The binder covered a largely nonpolar surface of an Actinomycetes cysteine desulfurase, where a helical face adjoined strand residues and the start of the target chain, with charged loops at the rim. The starting design was an 88-residue minibinder that met this surface with its helix and first strand.

Target sequence: MIFTAGGTESDNLAVKGIYWARRGADARRRRIIASAVEHHAVLDAVQWLADHEGAAVTWLPVDQAGTVTPGALRAALAEHDDVALITVMWANNEVGTINPIYELSSIAAEFDVPMHSDAIGAVGQLDVDFALSGLSAISVAAHKFGGPMGVGALLLRREIACVPLLHGGGHERDIRSGTPDTAAIVAMSTALVAAVAERCESAAAMAGLRDSLIDQVLTQIEGATLNGAPGSGRLPGNAHFTFAGCEGDSLLMLLDANGIECSTGSACTAGVARPSHVLIEMGIDPEVARGSLRFTFGHTSVPSDVDRALEALHAAVPRARAAALASAGGGRENSCGDERGSRLLGGCRPHGRRRT

Starting binder sequence: HLSYDVDDDVKVDGNTKTFDMELTATKNGNTVITEAHVIVIKENGKWKIDSFEIEIVDDSGIEYFTKDELEDAAIAFKHAIRIFVIIF

Here is the predicted structure of the unmutated complex.
């Protein structure tokens, strides 16, 4: 187990460090198989290796629910014999879909390819068992289960070689130079113990509120659709919708004015709003994807939060449609993705923006 | 510098997991190595620490550490064991 400065460092260490070690042992191992819907920490690390190190990349497609299927992974591994590693997130932080990690890991083992999973969104919310999973590595971040910012971990099996991140693709003797502050490790441990102790009760309560919101939105809000896997196939605190004819930043502004906090998941680049890469890879039209919102439930969420969210949506959706029609000739709005942790029903920021 | 390692010989026997965990503390090329023998038991569907025993197995570098540095390393090791038990 390697302590890191957070989930981004853990993801970069896994992707880059395992790739360099595998390629260094056999120069034919230059392919990364990655989910197309990963967090930007993984996507950017994979893309960096492609651009600067000549890595070949196979992007695994997802189904309409945002799931990486076992069949997709098997097909990619059957087509290529040059694979250095596989990386697939445990649960999608935007649409809430849970990947079949145990099945995917079993397939990776059949081909003798190490598999990493970004488990940042899963640890503390799902029953994550690293030993049972058969995974080579998992990434963890303390702030996602109620711990402090600036501390995470990479769990890495002993047999899996990993090159340190220092010196940009140089070989280091240590996997990571230096150790995080003892206080940060203590805070991470304390938060994880608390999160797991409450997980079963808290997850059931959040899932109940999530399902109530989903049912009422889909039955009462005209032109609403659910994104991601239904029921137990999604994170217990996640609900994600597309509202036809709406622009997500306009919906956020109207919901924030009514005291509701939520997220669009949109990234802001060069002053142009972009739809979520996750929704695009799920096959959702970019213009439709702009009208999307993520709702997050936490351990402090109560049934009246669902009622408030629904009342606010009844007021905001017609106004956001009217605002979209008024601006139809004017084009694009600036928007920013929110990559920080969510809390309560509106655990988001107005106007998501890309941050590094 | 603190480095954590888990022995590959994790034994699972029904409701019991047994493993060894190792902490290496390094300062200016001088090391102190501590080993923990950890037993976890499954109670009510949850894995809990049943026992752990900690032993310094290499004290060759111990003179190069302050009392506070050794206490901090011991605290960090106990919490690293807790994190590992929960996730593993």

All structures, and every gain, loss or tie described here, were computed rather than measured. Each trial was made on, and compared with, the best design up to that point, called the reference.

## Trial 1: position 83

The mutation I to L at position 83 altered a binder helix residue that lay against target M1, F3, M188, S189 and L192. The variant scored below the reference and was set aside. It could not be placed reliably on the target, which suggested that this site depended on the shape of isoleucine as well as its hydrophobicity.

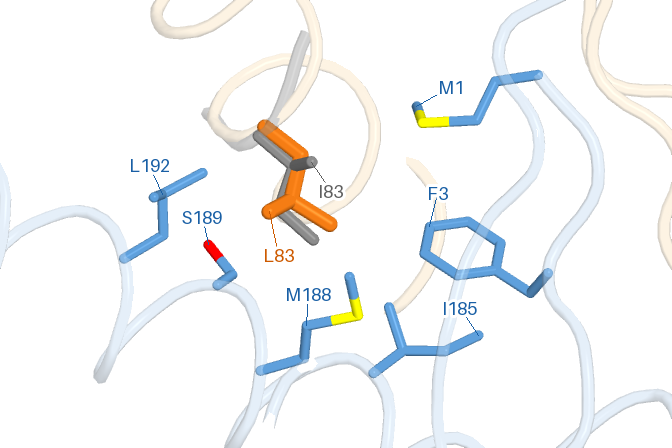
I to L at position 83, with the old side chain in gray, the new one in orange and target residues, including F3, M188 and L192, in blue. The close-ups each come from a single predicted structure, whose polar contacts are dashed; only those that persist from model to model count as bonds in the text.

## Trial 2: position 82

In the binder helix, R to S at position 82 shortened a side chain that only grazed target S189. The ranking was essentially unchanged, and arginine stayed. Serine made the same marginal contact, consistent with a peripheral position.

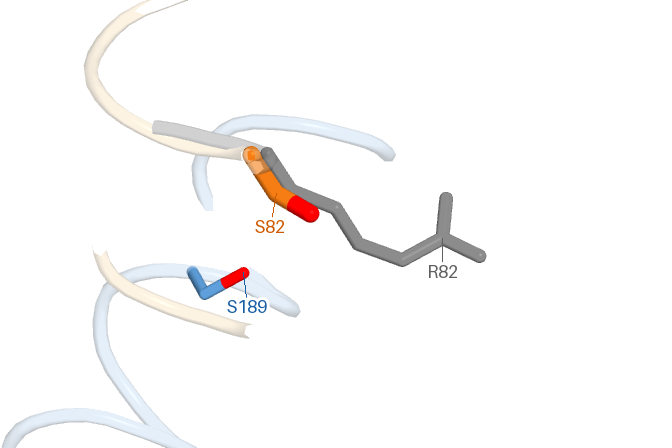
R to S at position 82, with target S189.

## Trial 3: position 8

On the binder's first strand, D to V at position 8 replaced an aspartate resting against target R158, near the like-charged E159. The predicted effect was positive, and the variant became the reference. V8 formed a backbone hydrogen bond with target R158, as did binder V6 with target M1, although binder D5 lost its salt bridge to R158. Relief of charge repulsion, together with valine's preference for strands, probably let this strand settle differently.

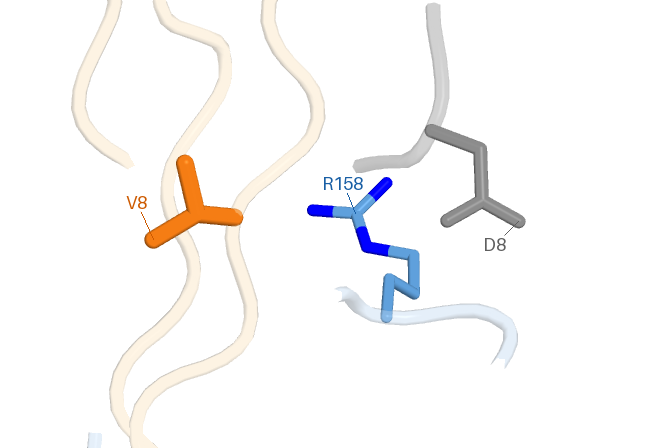
D to V at position 8 near target R158, with the old binder laid onto the new pose.

## Trial 4: position 87

At the end of the binder helix, I to L at position 87 changed a residue that contacted target L155 and L192 and shared a backbone hydrogen bond with F130. The variant ranked lower and was dropped. Leucine kept those contacts and reached target V123, but binder V12 parted from target A131 and L132, a loss that may have outweighed the gains.

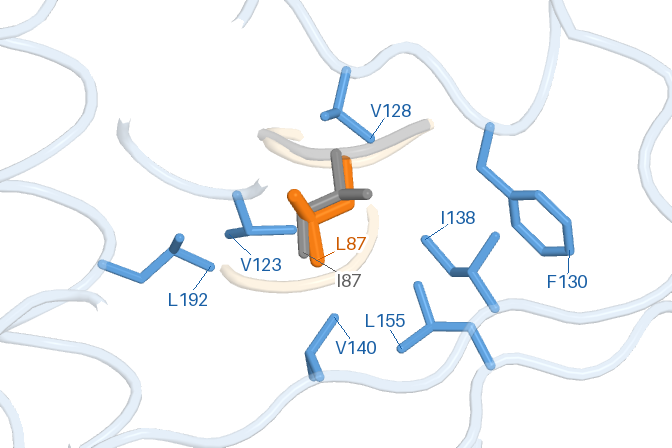
I to L at position 87, with target residues including V123, F130, L155 and L192.

## Trial 5: position 80

The mutation A to S at position 80 added a hydroxyl to a binder helix residue seated on target F3. It scored level with the reference and was not kept. Serine only brushed target M1 and F3, and its polarity apparently offered nothing to these nonpolar neighbours.

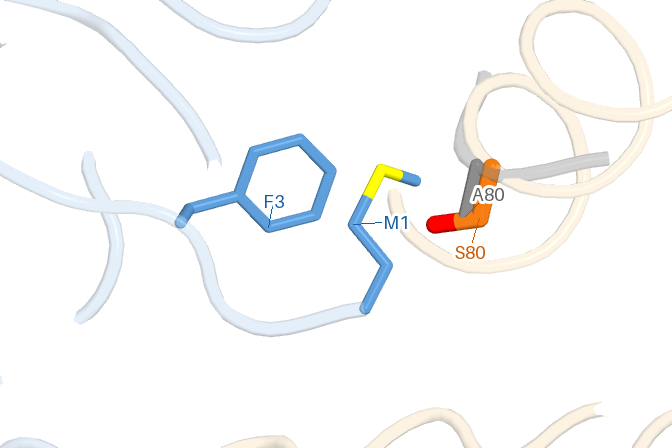
A to S at position 80, with target M1 and F3.

## Trial 6: position 76

Also in the binder helix, A to Y at position 76 enlarged a residue that scarcely reached target F3. The variant was superior by the score and was carried forward. Tyrosine lay against target F3, P180, T182 and I185, while binder D72 gained a hydrogen bond to T182. The ring probably covered a mostly nonpolar patch that alanine had left open.

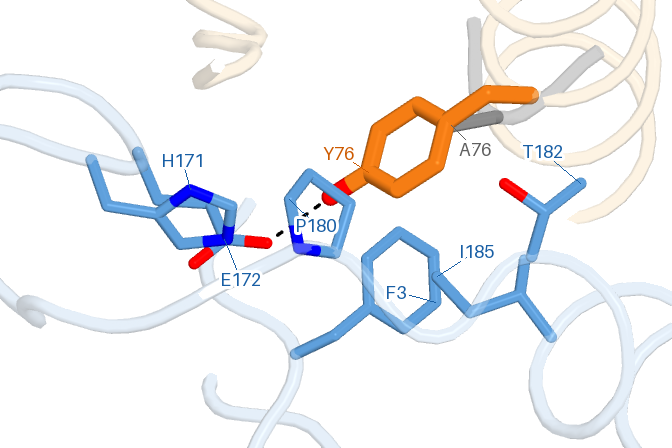
A to Y at position 76, with target residues including F3, P180, T182 and I185.

## Trial 7: position 82

The mutation R to I at position 82 removed an arginine that, in the current reference, hydrogen-bonded to target S189. This variant ranked higher and became the reference. Isoleucine made only glancing contact with target S189 and V193, too little to explain the result. Since serine had been neutral, nonpolar character may have mattered more than removal of the charge.

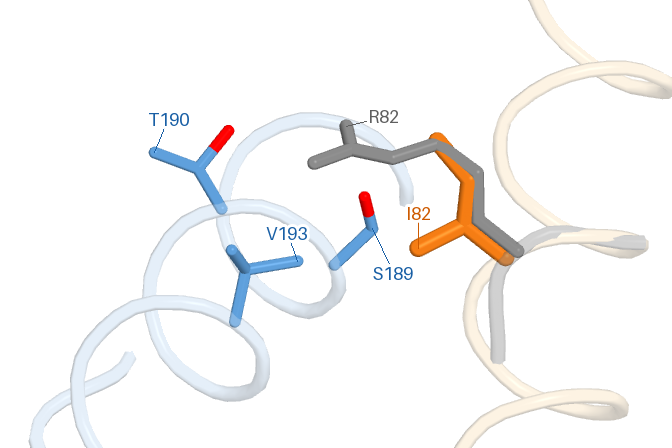
R to I at position 82, with target S189, T190 and V193.

## Trial 8: position 46

On the binder's fourth strand, K to I at position 46 replaced a lysine with no persistent target contact. The predicted effect was neutral, so lysine remained. Isoleucine did not engage the target either, which likely accounted for the tie.

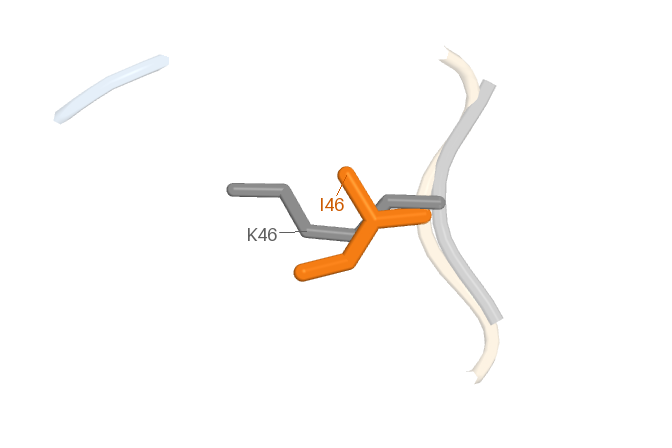
K to I at position 46, with no target residue close enough to be drawn.

## Trial 9: position 4

The mutation Y to F at position 4 took the hydroxyl from a ring on the binder's first strand that leaned on target P180. The variant was inferior by the score and was discarded. Phenylalanine still met P180, so the contacts left the apparent value of the hydroxyl unexplained.

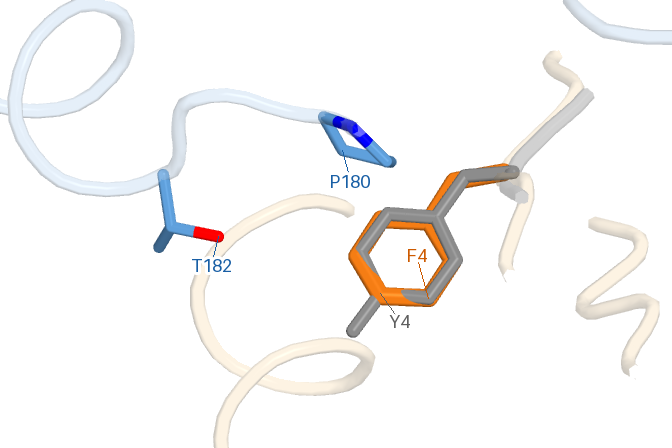
Y to F at position 4, with target P180 and T182.

## Trial 10: position 3

On the same strand, S to I at position 3 replaced a serine that skimmed target G178 and P180. The two designs ranked about equally, and the reference stood. Isoleucine found no lasting contact, suggesting that extra nonpolar bulk had little to rest on here.

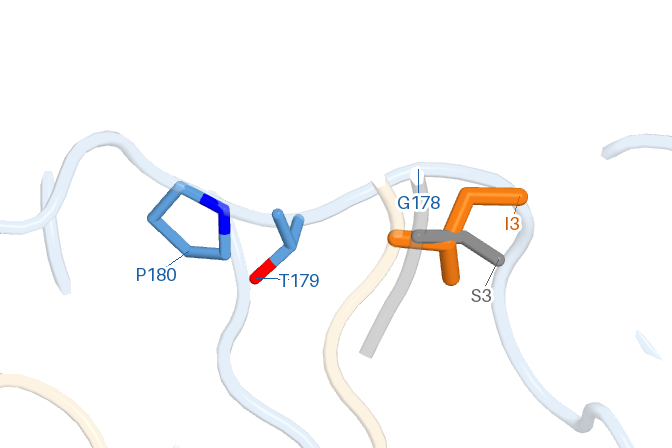
S to I at position 3, with target G178, T179 and P180.

## Trial 11: position 17

On the binder's second strand, K to N at position 17 replaced a lysine that formed a salt bridge with target D129. The predicted effect was negative, and lysine was retained. Asparagine made no stable contact, probably because it lacked both the reach and the charge to pair with the aspartate.

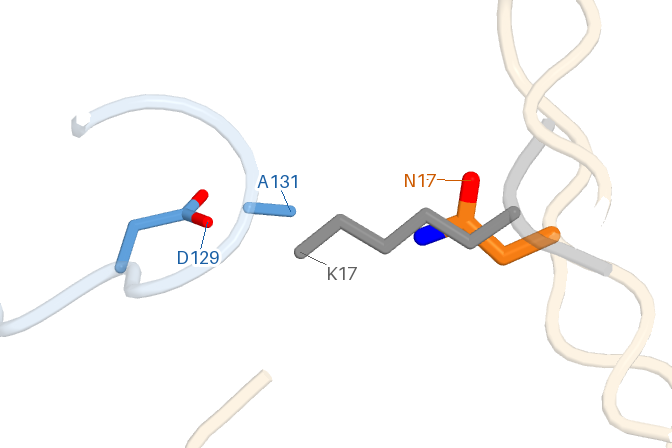
K to N at position 17, with target D129 and A131.

## Trial 12: position 84

In the binder helix, F to A at position 84 removed a ring that contacted target M1 and L155. The variant scored far above the reference and replaced it. Alanine hardly reached M1. Binder V12 regained target L132, while binder I83 and F88 lost packing against target M1 and A131, respectively. These contacts did not explain so large a gain, though the ring may have crowded the helix against the target.

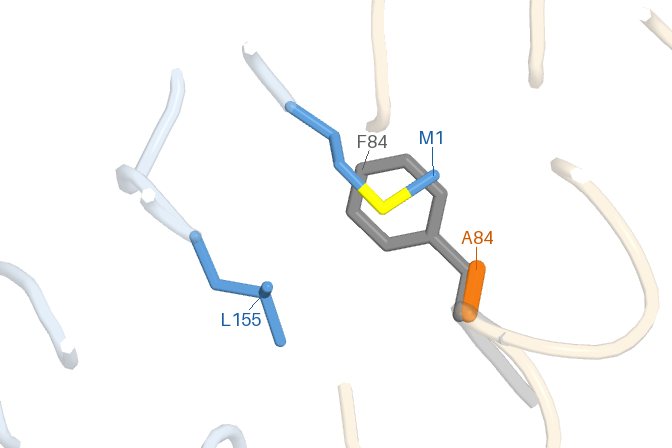
F to A at position 84, with target M1 and L155.

## Trial 13: position 76

The mutation Y to G at position 76 deleted the side chain spanning target F3, P180, T182 and I185. The variant ranked lower, and tyrosine stayed. Glycine kept only faint contact with T182 and I185, and binder D72 lost its hydrogen bond to T182. As with alanine, the patch was probably left uncovered, and glycine may also have loosened the helix.

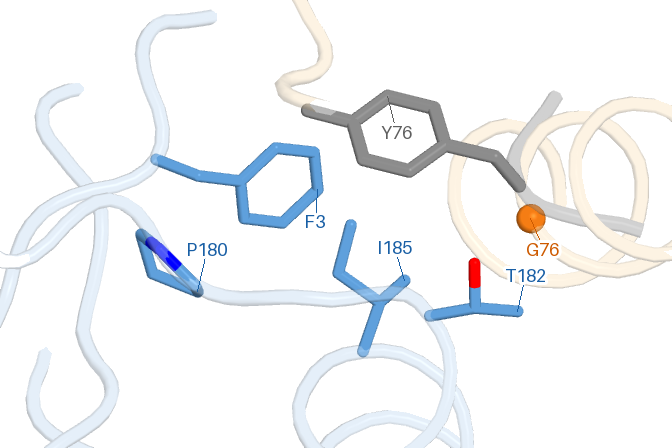
Y to G at position 76, with target F3, P180, T182 and I185.

## Trial 14: positions 40, 52 and 87

This trial combined V to A at position 40, F to D at position 52 and I to L at position 87. Binder V40 and F52, on the third and fourth strands, had no sustained target contact, whereas I87 touched target L155 and L192 and bonded to the F130 backbone. The combination scored above the reference, and all three mutations were adopted.

A40 and D52 stayed out of the interface, while L87 kept the earlier contacts and added target V123 and V140. Binder K46 also gained a hydrogen bond to the backbone of target A197. No single mutation could be credited, particularly as leucine alone had ranked lower in an earlier background.

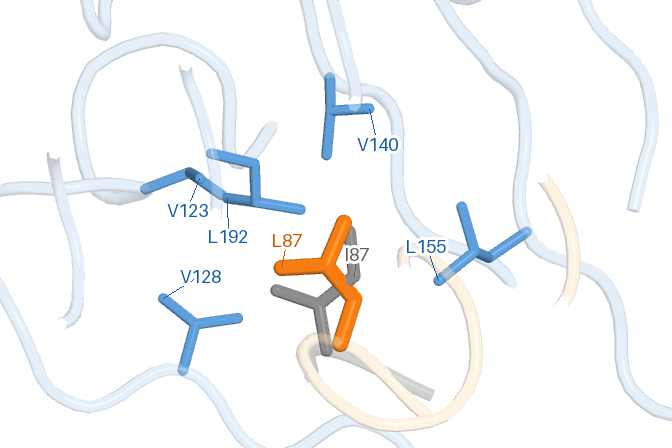
I to L at position 87, with target V123, V128, V140, L155 and L192.

## Trial 15: positions 6, 46 and 88

This trial combined V to I at position 6, K to I at position 46 and F to M at position 88. Binder V6 and K46 hydrogen-bonded to the backbones of target M1 and A197, respectively. The binder's terminal F88 lay against target M1, F130 and L155 and bonded to the A131 backbone. The net predicted effect was neutral, and none of the mutations was kept.

I6 exchanged the hydrogen bond for packing against target M1, I46 met target V196 and C200, and M88 reproduced the contacts of phenylalanine. The individual effects may have been small or may have cancelled.

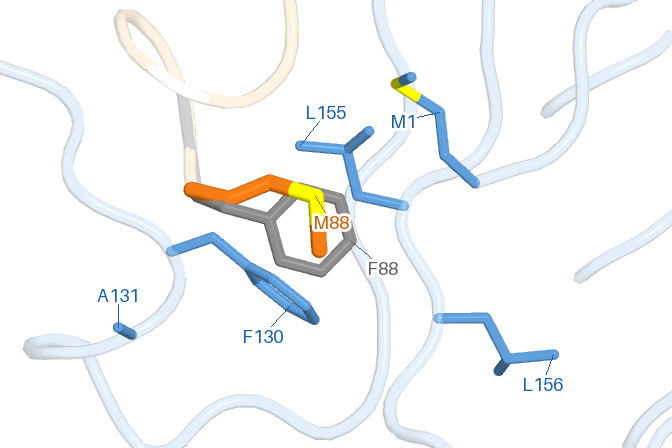
F to M at position 88, with target M1, F130, A131, L155 and L156.

## The final design and the target's preferences

The design from trial 14 was the best overall, ranking far higher than the start with a confidently predicted interface. It differed from the start by carrying V8, A40, D52, Y76, I82, A84 and L87.

Final binder sequence: HLSYDVDVDVKVDGNTKTFDMELTATKNGNTVITEAHVIAIKENGKWKIDSDEIEIVDDSGIEYFTKDELEDAAIYFKHAIIIAVILF

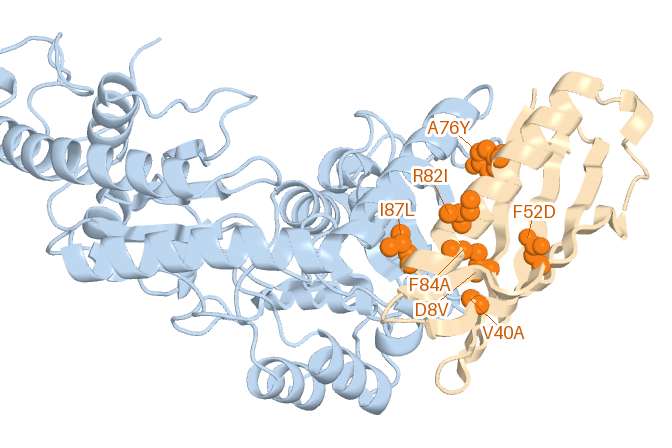
The final complex, with the target in pale blue, the binder in pale orange and side chains that differ from the start as orange spheres.

The predictions favored a binder helix with closely fitted nonpolar side chains: a large aromatic at position 76 over target F3, P180 and I185, isoleucine at 83 against target F3, M188 and L192, and a branched aliphatic residue at 87 near target L155, with isoleucine or leucine depending on context. They also favored a small residue at 84 and isoleucine at the peripheral position 82. Around this core, the modelled interface included hydrogen bonds from binder D72 and H79 to target T182 and S189, backbone bonds from binder positions 6, 87 and 88, and salt bridges from binder K17 to target D129 and from binder D7 and D9 to target R158.

The predictions argued against aspartate at binder position 8 near target E159, a bulky ring at 84, very small residues at 76, leucine at 83, and loss of either the K17 charge or the Y4 hydroxyl.